# Antibody Fv mutations against glycine cleavage system H protein

Target, glycine cleavage system H protein from *Rhizobium etli*: MLKFTAEHEWLELDGDVATVGITTYAVEQLGDLVFVELPEVGKSFSKNDDAATVESVKAASEVYCPLDGEITAVNDAIVADPSLINSDPQGAGWFFKLKLKNRADADGLLDEAAYKELIA

Starting Fv, numbered sequentially along each chain: VH: QVQLQESGPGLVKPSETLSLTCTVSGGSVSNYNWSWIRQPPGKGLEWIGYIFYSRITNYNPSLKSRVTISVDTAKNQFSLNLNSVTAADTAVYYCARLEMMFARKKGGGYSLDVWGQGTPVTVSS VL: DIVMTQSPLSLPVTPGEPASMSCRSSQSAQLVWGMLLFDWYLQKPGQSPQLLIYLASNRYSGVSDRFSGSGSGTNFTLKISRVEAEDVGVYYCMQLYDDFYTFGPGTKVDIK

Structure prediction before any mutation:
């Protein structure tokens, strides 16, 4: 199940684990990515805490943790090659996996139709 | 603190290549992003281009066919080559650092925070 | 192509009084995740330019709080709450749009 935030994060839910990244729209605004910093595995975050950082040739921005949870995995491939995010932002360009504190919190996030309306 | 100094010829003949070097001190050329800017006599500033620490380059579209920016890590320098110059290329040339500036609660963008003193270049027969 | 204009091109000022200048762009300042990629620079007589304001409204380190920037879209304003003699020079706006940096033509501030 795919969910979105107003801060241009996407979540792919599988039970109480969310895979998190940044949307195609966010990547298009940033341009060529040159640097990514990912959180430590095992660290807990609250919703809207700064979890990761991206930097492009235009700007840098923080990637917020979309829901309360604990980091269970990070994508070392995008640290080694940030351009993977440009080529496949909502697939191989994923950032981290988050074990949700409360799975029901995801019900308050945007579905794809609501997100598309937000970025129109 | 990072300091920048431009060097190169003050006079270049039409149709030749203008070559300028910016020497970086107080930091490594490999750790930052760099830009060239010029100012024709009595006129405003014109962005020429940049080179990122990743070696990604981008150039002003009006100059793109003639300009190259490069880095020499051994000499701790970056350079500007501008081919086929004309009198319109007469200007003071500045090198500058293109540095990430952060806003509270938002993120950051690049600004030209450190500038060289500028070097005048005249294109004349 | 981007066309940037600044108004006024020449701004005579009296020390101690406020001053205001504007910059207009033919293209809206690009929002990258809500950030306005727009700067102000000052070039004092005989000197290199120096950064004053970044991301539309943030003062660079060491810049007096007499300076403030504001704006969005195509219109940006720089204000000096109380002009001092050292504020004399040419003020340039700069915008990132479509991967390219473009400077405005400058506002020259001089003492009356």
């Amino acid at each position: 199940m795919l969910k979105f935030t107003a801060e241009h994060e996407w979540l792919e839910l599988d039970g109480d684990v969310a895979t998190v990244g940044i949307t195609t729209y966010a990547v298009e605004q940033l341009g060529d990515l040159v640097f990514v910093e990912l959180p430590e595995v095992g660290k807990s975050f609250s919703k809207n805490d700064d979890a990761a950082t991206v930097e492009s040739v235009k700007a840098a921005s923080e990637v917020y943790c979309p829901l309360d949870g604990e980091i269970t995995a990070v994508n070392d491939a995008i640290v080694a090659d940030p351009s993977l995010i440009n080529s496949d932002p909502q697939g191989a360009g994923w950032f981290f996996k988050l074990k949700l504190k409360n799975r029901a919190d995801a019900d308050g996030l945007l579905d794809e139709a609501a997100y598309k309306e937000l970025i129109a | 603190q990072v300091q920048l100094q431009e060097s190169g010829p003050g006079l270049v003949k039409p149709s030749e290549t203008l070559s300028l070097t910016c020497t970086v001190s107080g930091g490594s050329v490999s750790n930052y992003n760099w830009s060239w800017i010029r100012q024709p006599p009595g006129k405003g500033l014109e962005w020429i281009g940049y080179i990122f620490y990743s070696r990604i380059t981008n150039y002003n579209p009006s100059l793109k066919s003639r300009v190259t920016i490069s880095v020499d890590t051994a000499k701790n320098q970056f350079s500007l080559n501008l081919n086929s110059v004309t009198a319109a290329d007469t200007a003071v040339y500045y090198c500058a650092r293109l540095e990430m500036m952060f806003a509270r609660k938002k993120g950051g963008g690049y600004s030209l925070d450190v500038w060289g003193q500028g070097t005048p270049v005249t294109v004349s027969s | 192509d981007i066309v940037m204009t600044q108004s006024p091109l020449s701004l005579p000022v009296t020390p101690g009084e406020p001053a205001s200048m504007s910059c207009r762009s033919s293209q809206s300042a690009q929002l990258v995740w809500g950030m306005l990629l727009f700067d102000w620079y000052l070039q004092k007589p005989g000197q290199s330019p120096q950064l004053l304001i970044y991301l539309a409204s943030n003062r660079y380190s060491g810049v007096s709080d007499r300076f403030s920037g504001s704006g969005s879209g195509t219109n940006f304003t720089l204000k000096i709450s109380r002009v001092e003699a050292e504020d004399v020079g040419v003020y340039y706006c700069m915008q990132l749009y479509d991967d390219f940096y473009t400077f405005g033509p400058g506002t020259k501030v001089d003492i009356k």

All structures and binding effects here were inferred by computation, not observed.

## The heavy loops and light CDR-L1

Step 1. With arginine in place of heavy Tyr53 and Lys106, tryptophan in place of heavy Tyr110 and glutamate in place of light Gln30, the target was predicted to be engaged better than by the starting design. Arg53 traded packing on target Val34 for Phe35 and a salt bridge to Glu55. Arg106, unlike the peripheral lysine, bridged to target Glu9 and hydrogen-bonded to Ser61 and the Glu7 and Glu62 backbones. Trp110 gave up a hydrogen bond to target Glu55 but reached Ala59 and Ala60, while Glu30 paired with target Lys58. Charge complementarity plausibly helped, and this design became the parent.

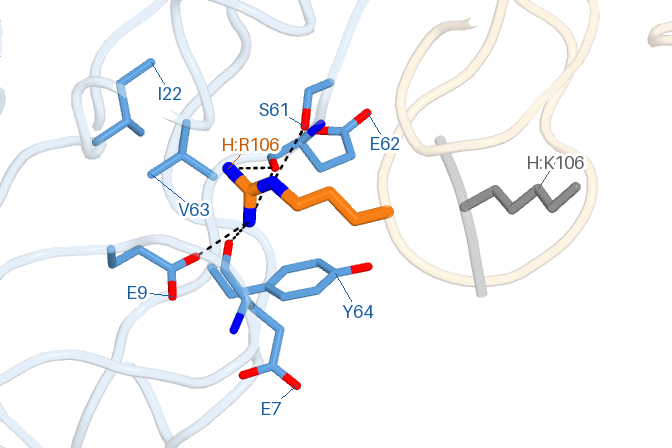
Arginine in place of heavy Lys106 near target Glu7, Glu9, Ser61 and Glu62, with the old side chain gray, the new orange and the target blue. Dashes in these pictures mark polar contacts in a single prediction; the text counts only contacts that most of the models share.

Step 2. Once valine was put in place of heavy Tyr50 and Ser54, and threonine in place of light Trp33, the predicted interaction was severely undermined. No reliable pose emerged. The tryptophan had lain against target His8, Ala26, Gln29, Leu30 and Ser61, a surface threonine was probably too small to cover.

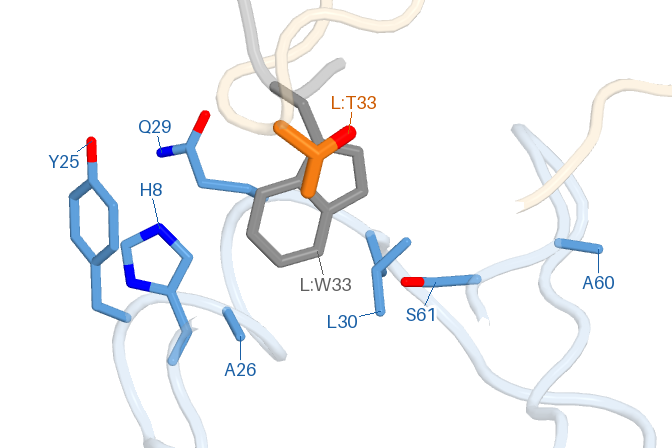
Threonine in place of light Trp33, with target His8, Ala26 and Leu30.

Step 3. Isoleucine in place of heavy Phe102, threonine in place of heavy Gly109 and asparagine in place of light Trp33 made the binder, by prediction, far less potent than the parent. Again the complex could not be placed with confidence. Losing the indole was the shared suspect, though Phe102 had also packed on target Glu62.

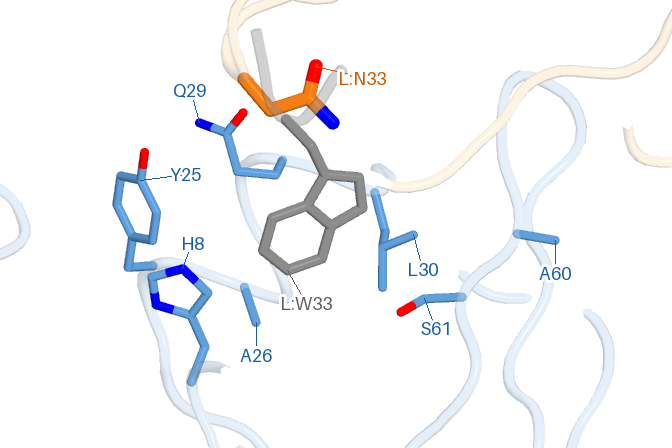
Asparagine in place of light Trp33, with target His8, Gln29 and Leu30.

## Around the target's Glu55 to Glu62 stretch

Step 4. With tryptophan in place of heavy Asn33, isoleucine in place of heavy Gly108 and serine in place of light Asp99, modelled engagement was worse than the parent's. The new ring reached target Val34, Ser56 and Val57, which the asparagine had not. However, Gly108's backbone hydrogen bond to target Ala60 passed to heavy Gly107, and heavy Arg106 lost its bridge to Glu9, suggesting that a branched side chain had rearranged the loop. Ser99 only grazed target Val57.

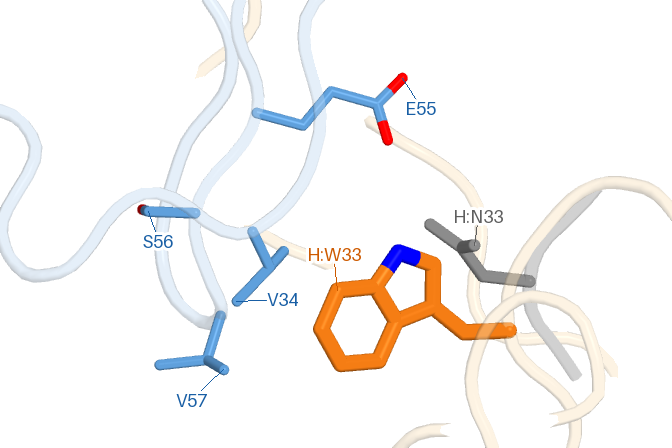
Tryptophan in place of heavy Asn33, with target Val34, Ser56 and Val57.

Step 5. Once tryptophan was put in place of heavy Tyr50, leucine in place of heavy Phe102, tyrosine in place of heavy Arg106 and arginine in place of light Leu96, the computed interaction was roughly preserved. Trp50 still packed on target Val57, while positions 102 and 96 let go of Glu62 and Lys58. Tyr106 lay against target Glu7, His8 and Tyr64 and kept hydrogen bonds in that area, perhaps offsetting the lost salt bridge. The parent was retained.

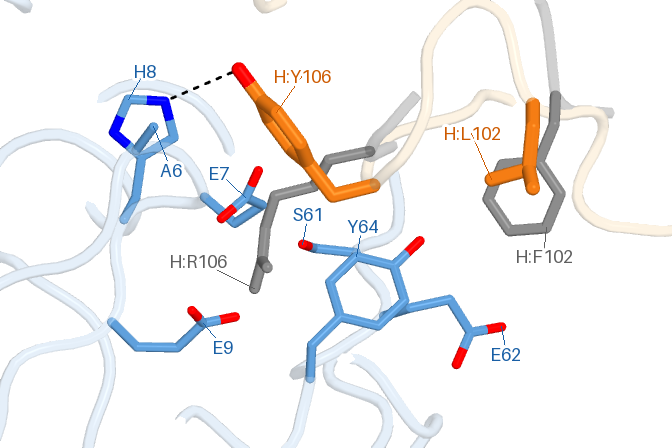
Tyrosine in place of heavy Arg106 and leucine in place of heavy Phe102, with target Glu7, His8, Glu62 and Tyr64.

Step 6. Tyrosine in place of heavy Arg53 and Trp110, with glycine in place of heavy Ser54, was expected to render the binder far less potent. The salt bridge from position 53 to target Glu55 became a hydrogen bond, and Gly54 lost contact with Val34. Tyr110 hydrogen-bonded to target Glu55 instead of the Ser56 backbone. These modest changes did not fully explain so large a drop.

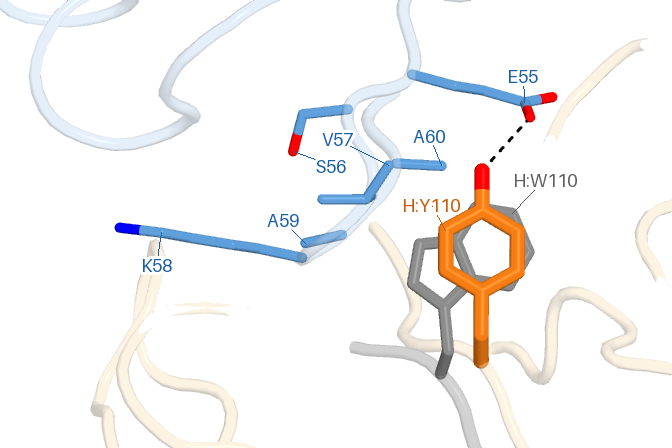
Tyrosine in place of heavy Trp110, with target Glu55 through Ala60.

Step 7. With isoleucine in place of heavy Arg53, proline in place of heavy Gly109 and alanine in place of light Gly34, predicted engagement was much worse, and no dependable pose was found. Isoleucine could not supply arginine's charge to target Glu55. Both glycines had only brushed the target, so their loss may have mattered through loop shape.

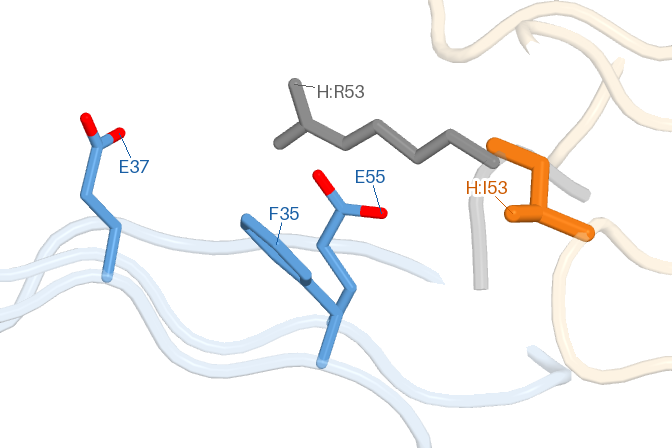
Isoleucine in place of heavy Arg53, with target Phe35 and Glu55.

Step 8. Once lysine was put in place of heavy Arg106, glutamine in place of heavy Trp110 and light Leu96, and asparagine in place of light Asp99, the modelled interaction was undermined. Lys106 bridged to target Glu7 but lacked arginine's spread of hydrogen bonds. Gln110 lost the ring's packing along target Glu55 to Ala60, and Gln96 left Lys58, which Asn99 now touched. Positive charge alone apparently could not make up for these losses.

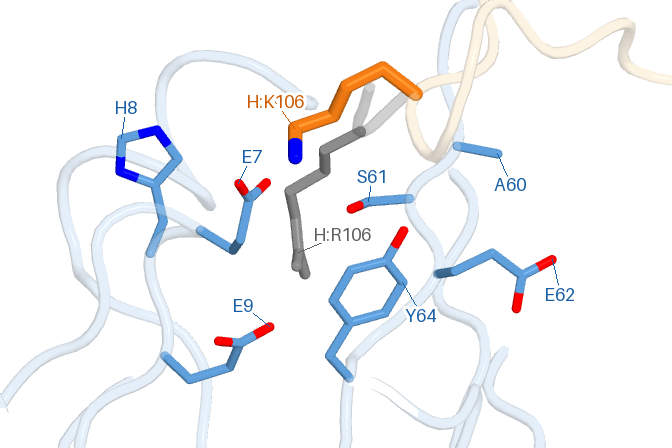
Lysine in place of heavy Arg106, with target Glu7, Glu9 and Ser61.

Step 9. Tyrosine in place of heavy Asn33, isoleucine in place of heavy Phe52, and asparagine in place of heavy Gly108 and light Asp99 lowered the expected potency. Tyr33 added hydrogen bonds to target Glu55 and the Ser56 backbone, and Ile52 and Asn99 both kept contact with Val57. Position 108 again lost its backbone bond to target Ala60, which may have outweighed the gains.

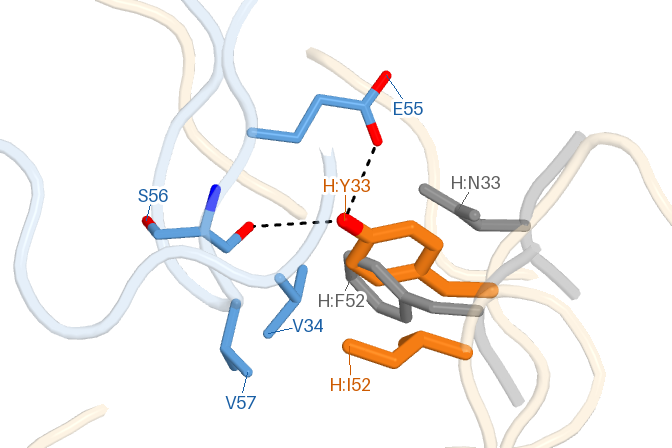
Isoleucine in place of heavy Phe52 and tyrosine in place of heavy Asn33, with target Val34, Glu55 and Val57.

## The acidic patches and heavy CDR-H2 and CDR-H3

Step 10. With tryptophan in place of heavy Arg53, asparagine in place of heavy Arg106, glutamate in place of light Asp99 and glycine in place of light Tyr101, the target was predicted to be engaged worse than by the parent. The pose shifted, and both arginines' salt bridges vanished. Glu99 gained contacts but sat near target Asp32, where like charges probably repelled.

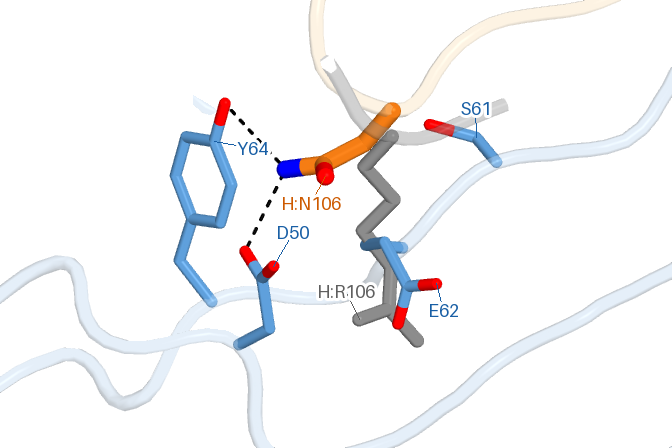
Asparagine in place of heavy Arg106, with target Ser61, Glu62 and Tyr64.

Step 11. Once leucine was put in place of heavy Tyr50 and Gly109, and histidine in place of heavy Arg53, the computed interaction was greatly weakened. Leu50 lost target Val57, and His53 offered Glu55 a hydrogen bond rather than a salt bridge. Leu109 packed on target Ala59 while light Val32 lost that contact, possibly through crowding.

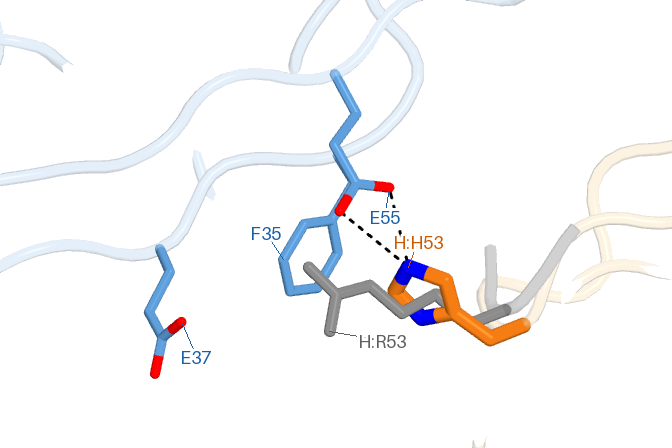
Histidine in place of heavy Arg53, with target Phe35 and Glu55.

Step 12. Four heavy mutations, glycine in place of Phe52, isoleucine in place of Met100, alanine in place of Gly107 and aspartate in place of Gly108, left the binder far less potent by prediction. No trustworthy pose remained. Phe52 had covered target Val57, and Met100 and Gly108 had held Ala60. An aspartate probably also suited the nearby target glutamates poorly.

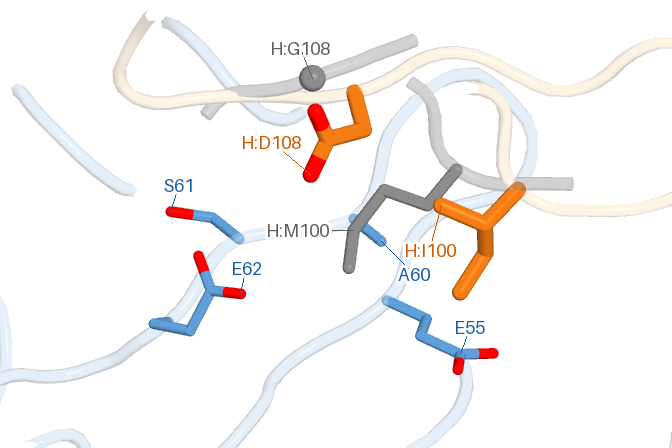
Aspartate in place of heavy Gly108 and isoleucine in place of heavy Met100, with target Glu55, Ala60 and Glu62.

## Where heavy CDR-H3 meets light CDR-L1

Step 13. With leucine in place of heavy Met100, tyrosine in place of heavy Trp110 and isoleucine in place of light Leu36, modelled engagement was far better than the parent's. The pose shifted: Leu100 packed on target Glu55 as well as Ala60, Tyr110 kept the bond to the Ser56 backbone, and heavy Arg106 and Gly107 gained contacts with Glu62. Neither residue at light position 36 steadily touched the target, so any effect there was presumably indirect. This became the parent.

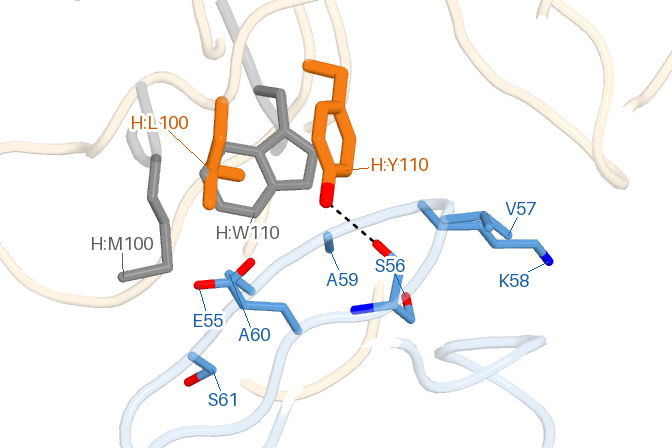
Tyrosine in place of heavy Trp110 and leucine in place of heavy Met100, with target Glu55, Ser56 and Ala60.

Step 14. Once methionine was put in place of heavy Leu100, tryptophan in place of heavy Tyr110 and isoleucine in place of light Met35, the predicted interaction was strengthened. Met100 added target Ala59, and Trp110 hydrogen-bonded to the backbones of both Ser56 and Val57. Ile35 kept target Ala59 but left Ser61. This new parent differed from the step 1 design only by light Ile35 and Ile36, so that pair accounted for the net gain, perhaps by reshaping CDR-L1.

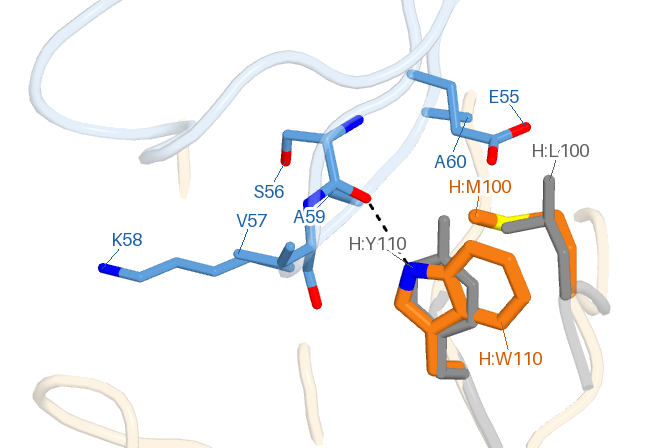
Tryptophan in place of heavy Tyr110 and methionine in place of heavy Leu100, with target Glu55 through Ala60.

Step 15. Leucine in place of heavy Arg106, arginine in place of heavy Gly107 and glycine in place of light Leu37 was expected to make the binder far less potent than the parent. Leu106 only packed on target Glu62, giving up the Glu7 salt bridge, the hydrogen bonds and the Tyr64 contact. Arg107 bonded to target Ser61 and bridged to Glu62, apparently without compensating. Leu37 had made little contact but may have supported its loop.

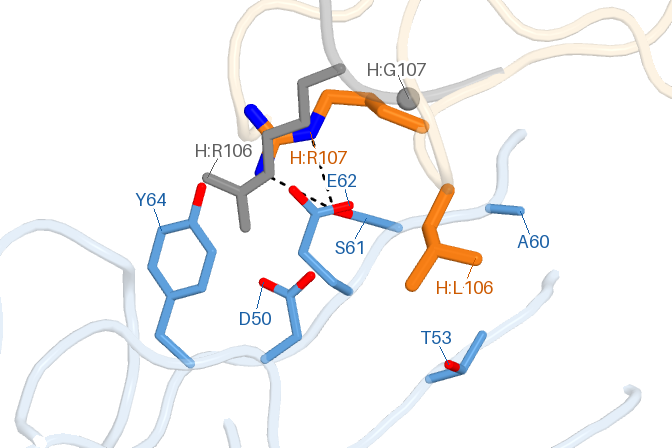
Leucine in place of heavy Arg106 and arginine in place of heavy Gly107, with target Ser61, Glu62 and Tyr64.

## What the target asks of a binder

The step 14 design was the best overall, with a confidently modelled interface and far better predicted binding than the start: VH: QVQLQESGPGLVKPSETLSLTCTVSGGSVSNYNWSWIRQPPGKGLEWIGYIFRSRITNYNPSLKSRVTISVDTAKNQFSLNLNSVTAADTAVYYCARLEMMFARKRGGGWSLDVWGQGTPVTVSS VL: DIVMTQSPLSLPVTPGEPASMSCRSSQSAELVWGIILFDWYLQKPGQSPQLLIYLASNRYSGVSDRFSGSGSGTNFTLKISRVEAEDVGVYYCMQLYDDFYTFGPGTKVDIK

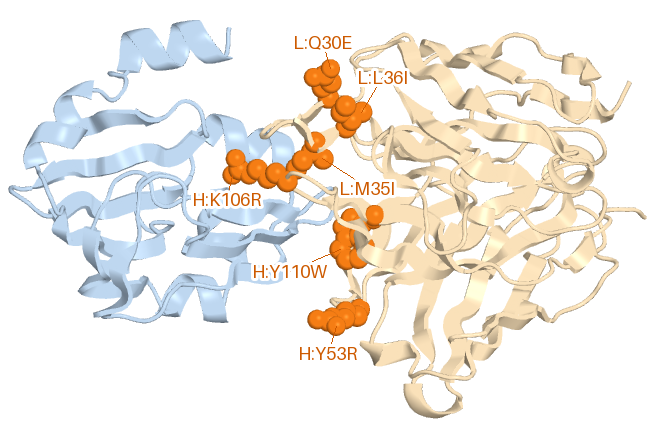
The final complex, target pale blue and binder pale orange, with side chains that differ from the start as orange spheres.

Because mutations always came in groups, single-position preferences remained inferences. The predictions favored a large aromatic at light 33, against target His8, Ile22, Ala26, Leu30 and Val54. At heavy 106 they favored arginine, linking target Glu7, Ser61 and Glu62, although tyrosine was tolerated in one combination.

Along target Glu55 to Ala60, they favored tryptophan or tyrosine at heavy 110 and methionine or leucine at heavy 100. Heavy Phe52 and Ile56 covered target Val57, while light Leu96 and Asp99 met Lys58 with packing and opposite charge. The isoleucine pair at light 35 and 36 was also preferred.

The predictions argued against small polar residues at light 33, an acid close to target Asp32, and side chains on heavy glycines 107 to 109, whose backbone ran close to the target. Every variant replacing heavy Arg53 also fared worse, although that residue was not among the final design's main contacts.